Designing a nanobody against a Sphingomonas STAS domain protein

The target is a STAS domain-containing protein from Sphingomonas.

Target sequence: MDSTLPLPEAADDRALRLPAHGTTVTAEDLRVRFVLAADLDDTIEVDASEVESVGQAVLQLLVAARNEAMANGQRFRIANPSQAFVNRVTSCRMAAAIGLETGDVL

Starting nanobody: EVQLVESGGGLVQPGGSLTLSCAASGFTFSSYTMAWYRQAPGKKRELVAGIKTDGSTKYMDSVKGRFTISRDNAKNSVYLQMNSLRAEDTAVYYCAALRLSSPNGLYWGQGTLVTVSS

Modelled complex:
Amino acid sequence: MDSTLPLPEAADDRALRLPAHGTTVTAEDLRVRFVLAADLDDTIEVDASEVESVGQAVLQLLVAARNEAMANGQRFRIANPSQAFVNRVTSCRMAAAIGLETGDVL
Amino acid sequence: EVQLVESGGGLVQPGGSLTLSCAASGFTFSSYTMAWYRQAPGKKRELVAGIKTDGSTKYMDSVKGRFTISRDNAKNSVYLQMNSLRAEDTAVYYCAALRLSSPNGLYWGQGTLVTVSS
């Protein structure tokens, strides 16, 4: 059997990327992906850089995913939040609930 | 079109062995985490084993030491070697491909049945 060493430049896929428009329909697909990400890693990183709009279904999913990660001893963080994401989360007063640091909101 | 095609399931006695294979096409295989999930009747689908792009692996506790996941990027394939099979391993086994950075980066196979019975 030949060596099966990983390629050094194999894609580093650490962050679950939120869609540009977070709707009720997209929330169920995201729930499944969060479960899979949590199965496979001790840190769940969410990339919110592409978010243009995000509805309540996705926000509640983020709260639930964070709570589940903490209960399982996993880390959860929001990375690269877009201004639209920050504005929505701040207007809904949900920054603490999803682990978004208040110092980084602006 | 993305396809994940499982094979290798069947009927096996307790203590026996099977090798599952999953052949992938339609995406850049080497950029995806690959995993085997299983679902027994009336139960939730659960992770059996996963293998990341860097070759690191994860196993559910009940299969550690009995099952081995591997991947062959040249053949776009992922494998699950199952040894010392038990009745509770009876389930439909699904191949999954996951890329967290892609909004549509989750694919499932159709499943292959493994039955462990005397």

All structures and binding effects here come from computed models of the complex, not from measurements.

Round 1. What does P103T do in the binder's CDR3 loop? Result: predicted binding is essentially unchanged. The proline only grazes target R17 and R33, while the threonine rests against target P19. Binder L100 meanwhile loses touch with target A15. The starting design remains the running best.

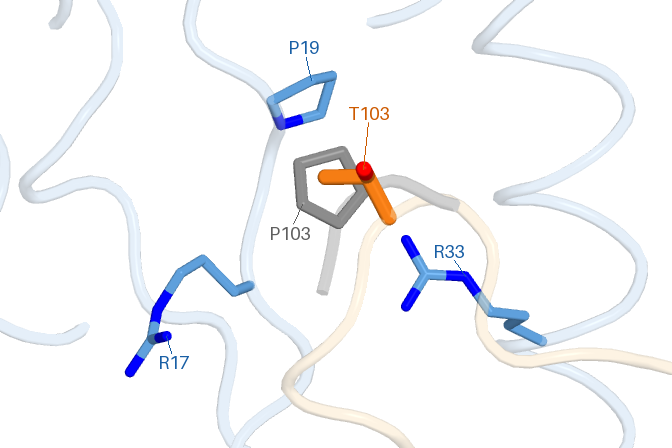
P103T near target R17, P19 and R33, with the old side chain in gray, the new one in orange and target residues in blue. In every panel, a dashed line is a polar contact in that particular model; the text follows the consensus of the predictions, so the two can differ.

Round 2. How does G50F fare in CDR2? Result: it is predicted to impair binding and is dropped. The glycine just brushes target L40, whereas the phenylalanine presses against target L36 and D39, and the binder shifts. Some new contacts form, but binder Y37 loses its packing with target L36 and its hydrogen bond to D39, and binder L47 also leaves D39. The ring probably crowds the framework off its seat on the helix.

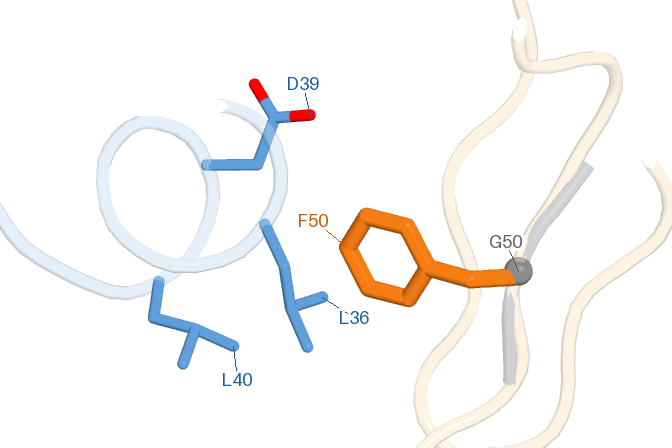
G50F beside target L36, D39 and L40, with the old binder overlaid on the new pose.

Round 3. What about K52Y, also in CDR2? Result: affinity is expected to stay about the same. The lysine's salt bridge with target D41 gives way to a tyrosine that leans on target R14 and hydrogen-bonds to the backbone of L40. The binder repositions, with gains and losses elsewhere that seem to cancel out. K52 stays.

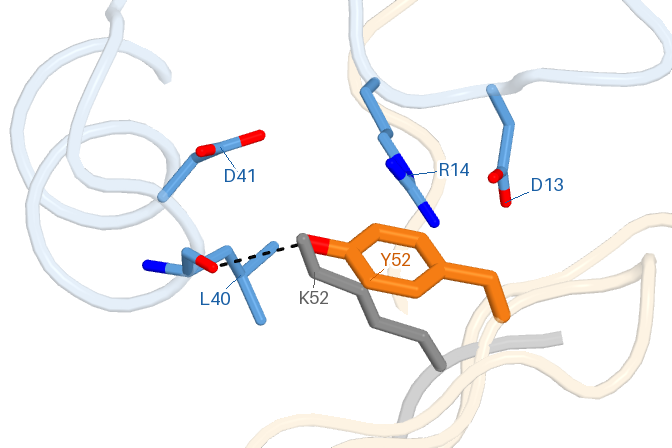
K52Y among target D13, R14, L40 and D41.

Round 4. What happens with L100N in CDR3? Result: predicted binding holds level, so the leucine is retained. It lies against target D13 through L16 and A37. The asparagine packs only with D13 and L16, but keeps the main-chain hydrogen bonds to target R17 and R33. This suggests that the backbone does much of the work at this position.

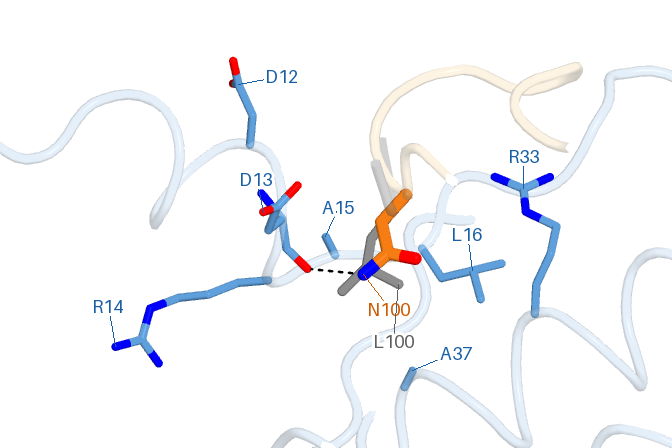
L100N with target D12 through L16, R33 and A37.

Round 5. How does the neighboring replacement S101W do? Result: the design is predicted to bind worse. The serine hydrogen-bonds to target D13 through both side chain and backbone, and pairs with the backbone of target A15. Tryptophan trades these bonds for packing against target A11, D12, D13 and R17, and binder L100 loses part of its hold. Bulk appears to be a poor substitute for the small hydroxyl, and S101 stays.

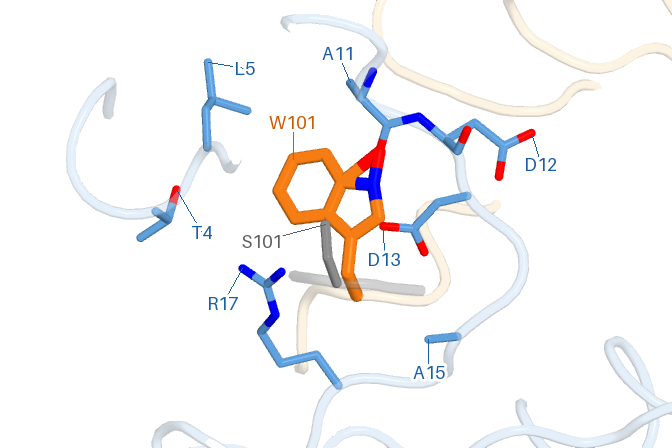
S101W with nearby target residues including A11, D12, D13, A15 and R17.

Round 6. What is the effect of T33F in CDR1? Result: the predicted effect is negative. The threonine hardly reaches target L40, while the phenylalanine settles against both L40 and R14. However, binder L100 and S101 lose their backbone hydrogen bonds to target D13, so the ring may disturb how the target loop meets CDR3. The replacement is discarded.

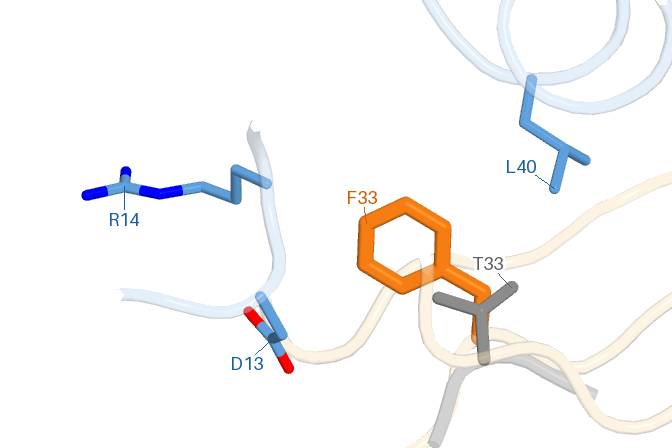
T33F next to target D13, R14 and L40.

Round 7. What does P103N do in CDR3? Result: there is no appreciable change in predicted binding. Like threonine before it, asparagine exchanges the proline's faint contact with target R17 and R33 for packing against P19. That contact seems to bring little net benefit with either side chain, and the proline remains.

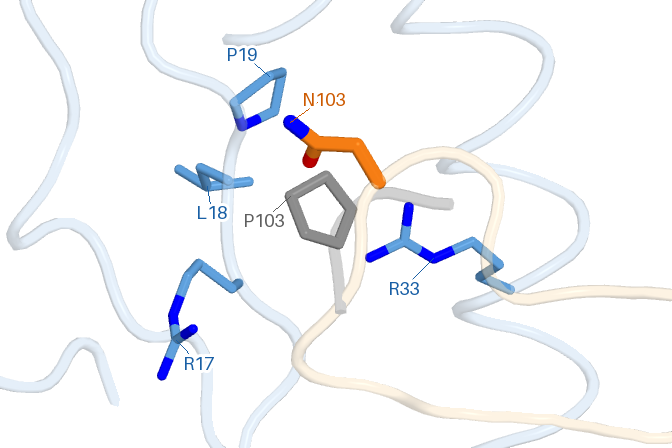
P103N near target R17, L18, P19 and R33.

Round 8. How does S101L fare in CDR3? Result: it is predicted to impair binding severely and is rejected. The modelled complex is too uncertain to say what the leucine touches. Losing the hydroxyl that bonds to target D13 is a plausible cause, though there are no reliable contacts to confirm it.

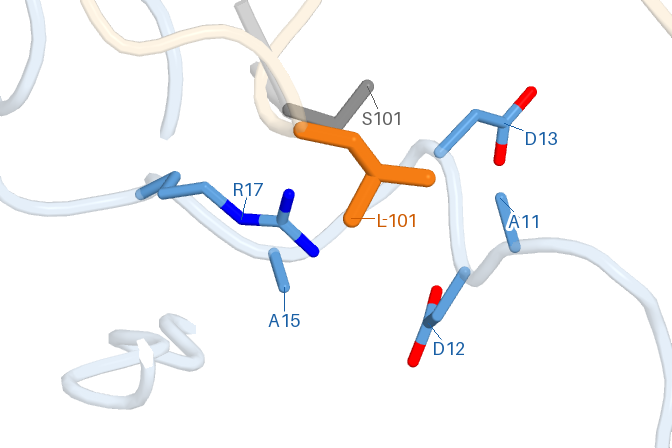
S101L with target A11, D12, D13, A15 and R17.

Round 9. And S101E, at the same position? Result: it is expected to reduce affinity. The serine's hydrogen bonds disappear, the glutamate puts its negative charge beside that of target D13, and binder L100 loses its contacts with D13. Repulsion probably contributes, but what tryptophan, leucine and glutamate have in common is greater size and no hydroxyl. The serine is kept.

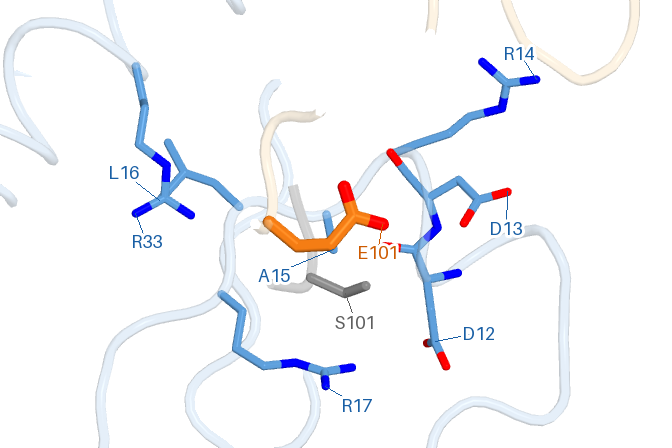
S101E alongside target D12 through R17 and R33.

Round 10. What comes of D54V in CDR2? Result: predicted binding is about the same. Neither the aspartate nor the valine makes a lasting contact with the target, which likely explains why removing the charge matters so little. The running best keeps D54.

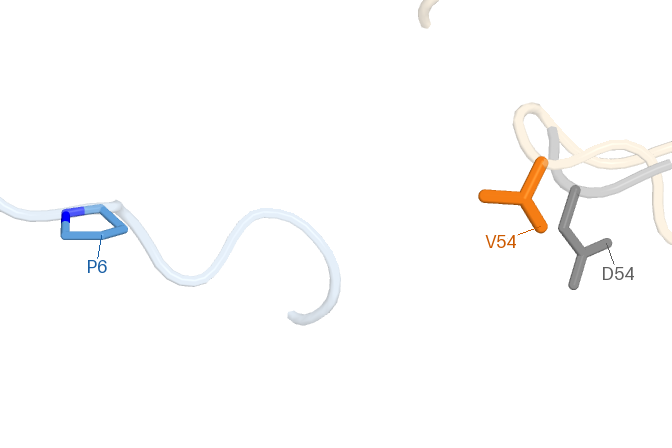
D54V shown with target P6.

Round 11. What does the CDR2 charge reversal K58D do? Result: predicted binding is reduced. The lysine lies along target D39 and L40 and hydrogen-bonds to the backbone of D39, whereas the aspartate scarcely meets D39. It is probably too short to do the lysine's job, and its charge is ill suited to an acidic neighbor. K58 stays.

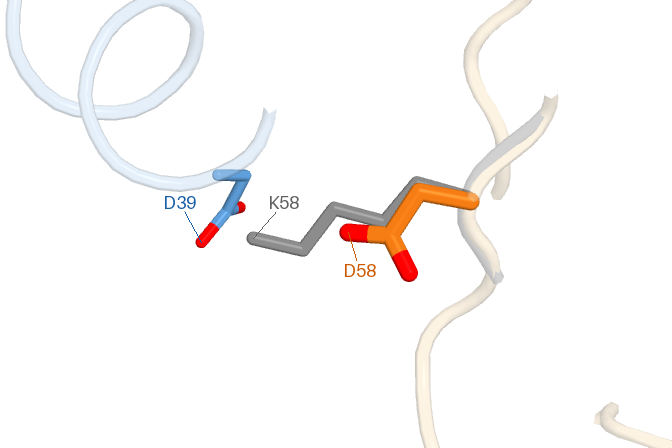
K58D beside target D39, with the old binder superimposed on the new pose.

Round 12. How about S31D in CDR1? Result: the predicted effect is neutral. The serine has no stable partner on the target, and the aspartate only skims target D13, while binder L100 loses contact with target A15. The starting design is still the running best.

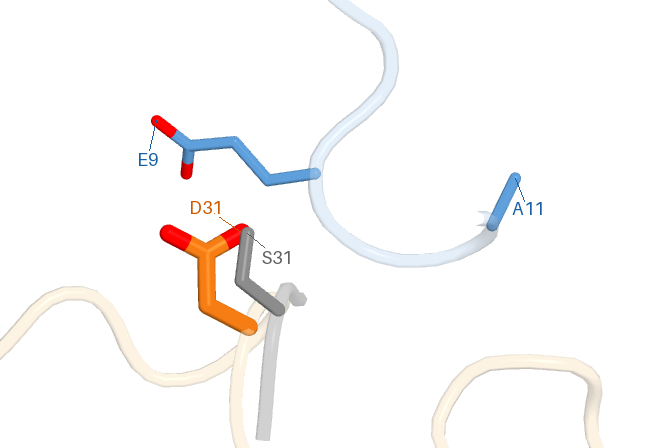
S31D near target E9 and A11.

Round 13. What happens with L106Y in CDR3? Result: it is predicted to improve binding. Tyrosine preserves the leucine's packing against target V32, R33 and L36 and adds a hydrogen bond to target D29. Contacts also rearrange elsewhere: binder T33 gains a hydrogen bond to target D13 as binder L100 loses its own. The likely advantage is a ring that covers the helix surface while its hydroxyl reaches a polar partner. L106Y joins the running best.

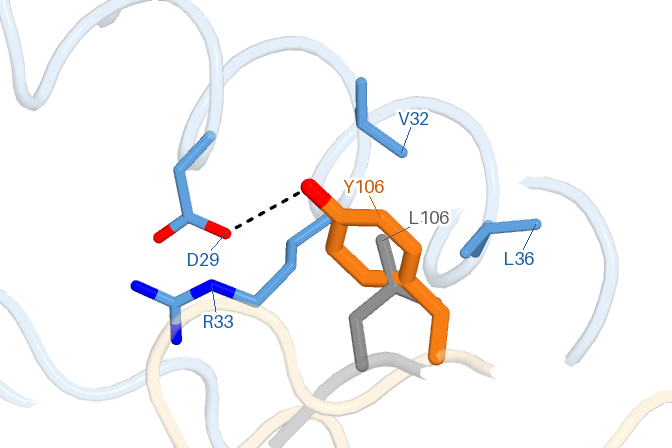
L106Y against target D29, V32, R33 and L36.

Round 14. What does P103T do with Y106 in place? Result: predicted binding is again essentially unchanged. Proline and threonine both make only glancing contact with target D29 and R33. Elsewhere, hydrogen bonds to target D13 pass from binder T33 to the backbones of binder L100 and S101, with no evident net gain. The replacement is not carried forward.

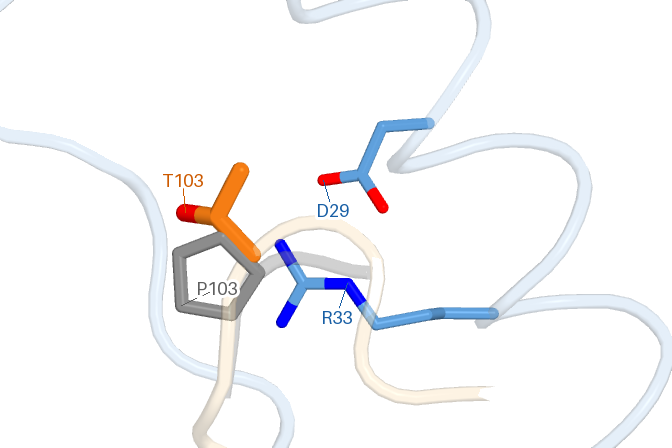
P103T near target D29 and R33.

Round 15. How does Y32K fare in CDR1? Result: the design is predicted to bind about as well as the running best. The tyrosine sits at the very edge of contact with target D13, and the lysine finds no steady partner. There is apparently little to lose here in this pose, and Y32 is retained.

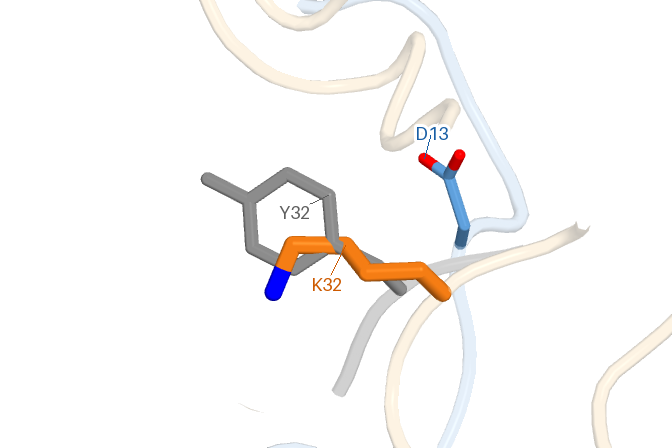
Y32K shown with target D13.

Round 16. What is the effect of Y106D in CDR3? Result: it is expected to reduce affinity sharply. The tyrosine's hydrogen bond to target D29 and its packing across V32, R33 and L36 are gone, leaving an aspartate that merely brushes R33 and L36. Binder N104 also loses its backbone bond to target D29. A short, charged side chain seems unable to cover this largely nonpolar patch, so Y106 stays.

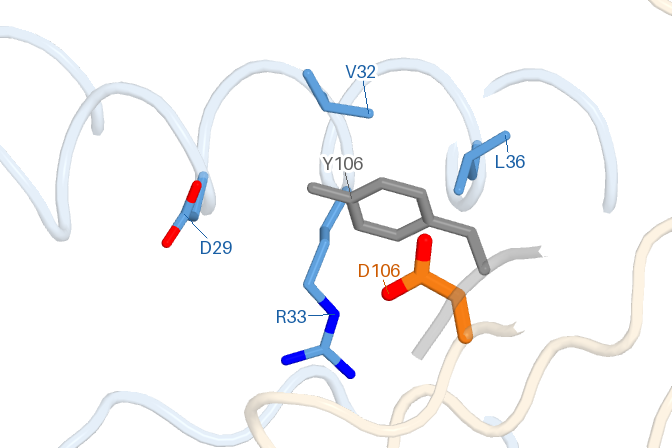
Y106D facing target D29, V32, R33 and L36.

Round 17. What comes of R99H in CDR3? Result: predicted binding is improved. The arginine forms a salt bridge with target E9. Histidine instead nestles against target P8 and D12 and hydrogen-bonds to the backbones of A10 and D12. Binder S31 gains bonds to the target backbone at E9 and D12, and binder K52 at L40, although binder K58 and L98 lose their packing with target L40. The compact ring may let the target loop settle closer, outweighing the lost charge pair. R99H enters the running best.

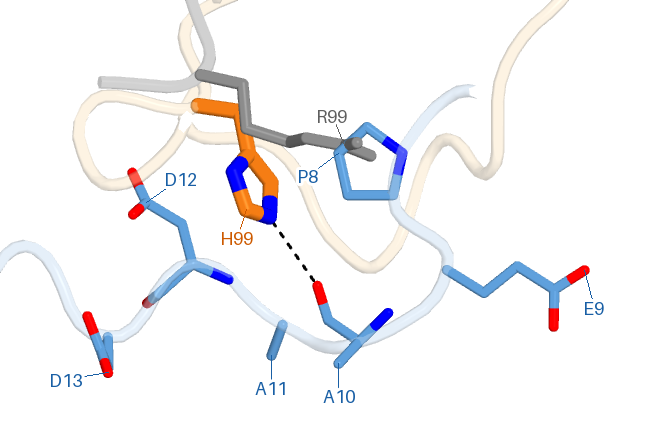
R99H along the target loop from P8 to D13.

The best design overall is L106Y/R99H, which is predicted to bind far better than the starting nanobody and has a confidently modelled interface.

Final sequence: EVQLVESGGGLVQPGGSLTLSCAASGFTFSSYTMAWYRQAPGKKRELVAGIKTDGSTKYMDSVKGRFTISRDNAKNSVYLQMNSLRAEDTAVYYCAALHLSSPNGYYWGQGTLVTVSS

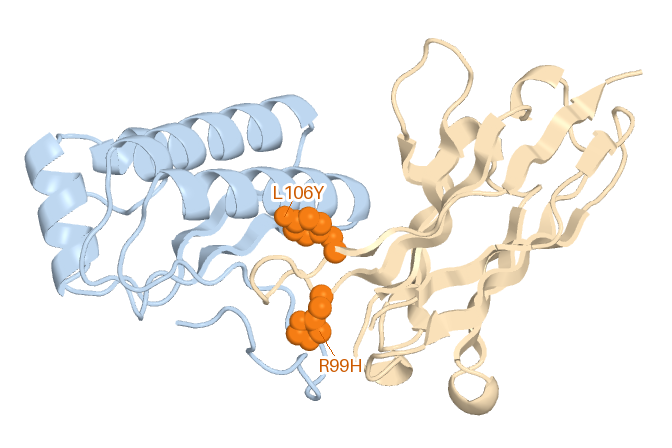
The whole final complex, with the target in pale blue, the binder in pale orange and the side chains of L106Y/R99H as orange spheres.

What does this target want from a binder? On the target helix, the predictions favor broad hydrophobic cover with hydrogen bonds at its edges. Binder position 106 does best with tyrosine among the residues tried, spanning target V32, R33 and L36 and bonding to D29. Binder framework residues Y37, L47 and W108 extend that cover over target L36, D39 and L40, and the long lysine at binder position 58 reaches the backbone of D39.

Along the target loop, the predictions favor compact polar side chains: histidine at binder position 99 and serine at 101, both bonded to target D12 in the final model. Binder position 100 accepts leucine or asparagine and position 52 lysine or tyrosine, while the replacements tried at 31, 32, 54 and 103 make little predicted difference. All of these were tested before R99H drew binder S31 and Y32 into the interface, so that tolerance may not carry over.

The predictions argue against larger side chains at binder position 101, phenylalanine at 33 or 50, and aspartate at 58 or 106. Added contact alone is not enough here: the replacements predicted to help combine close packing with new hydrogen bonds.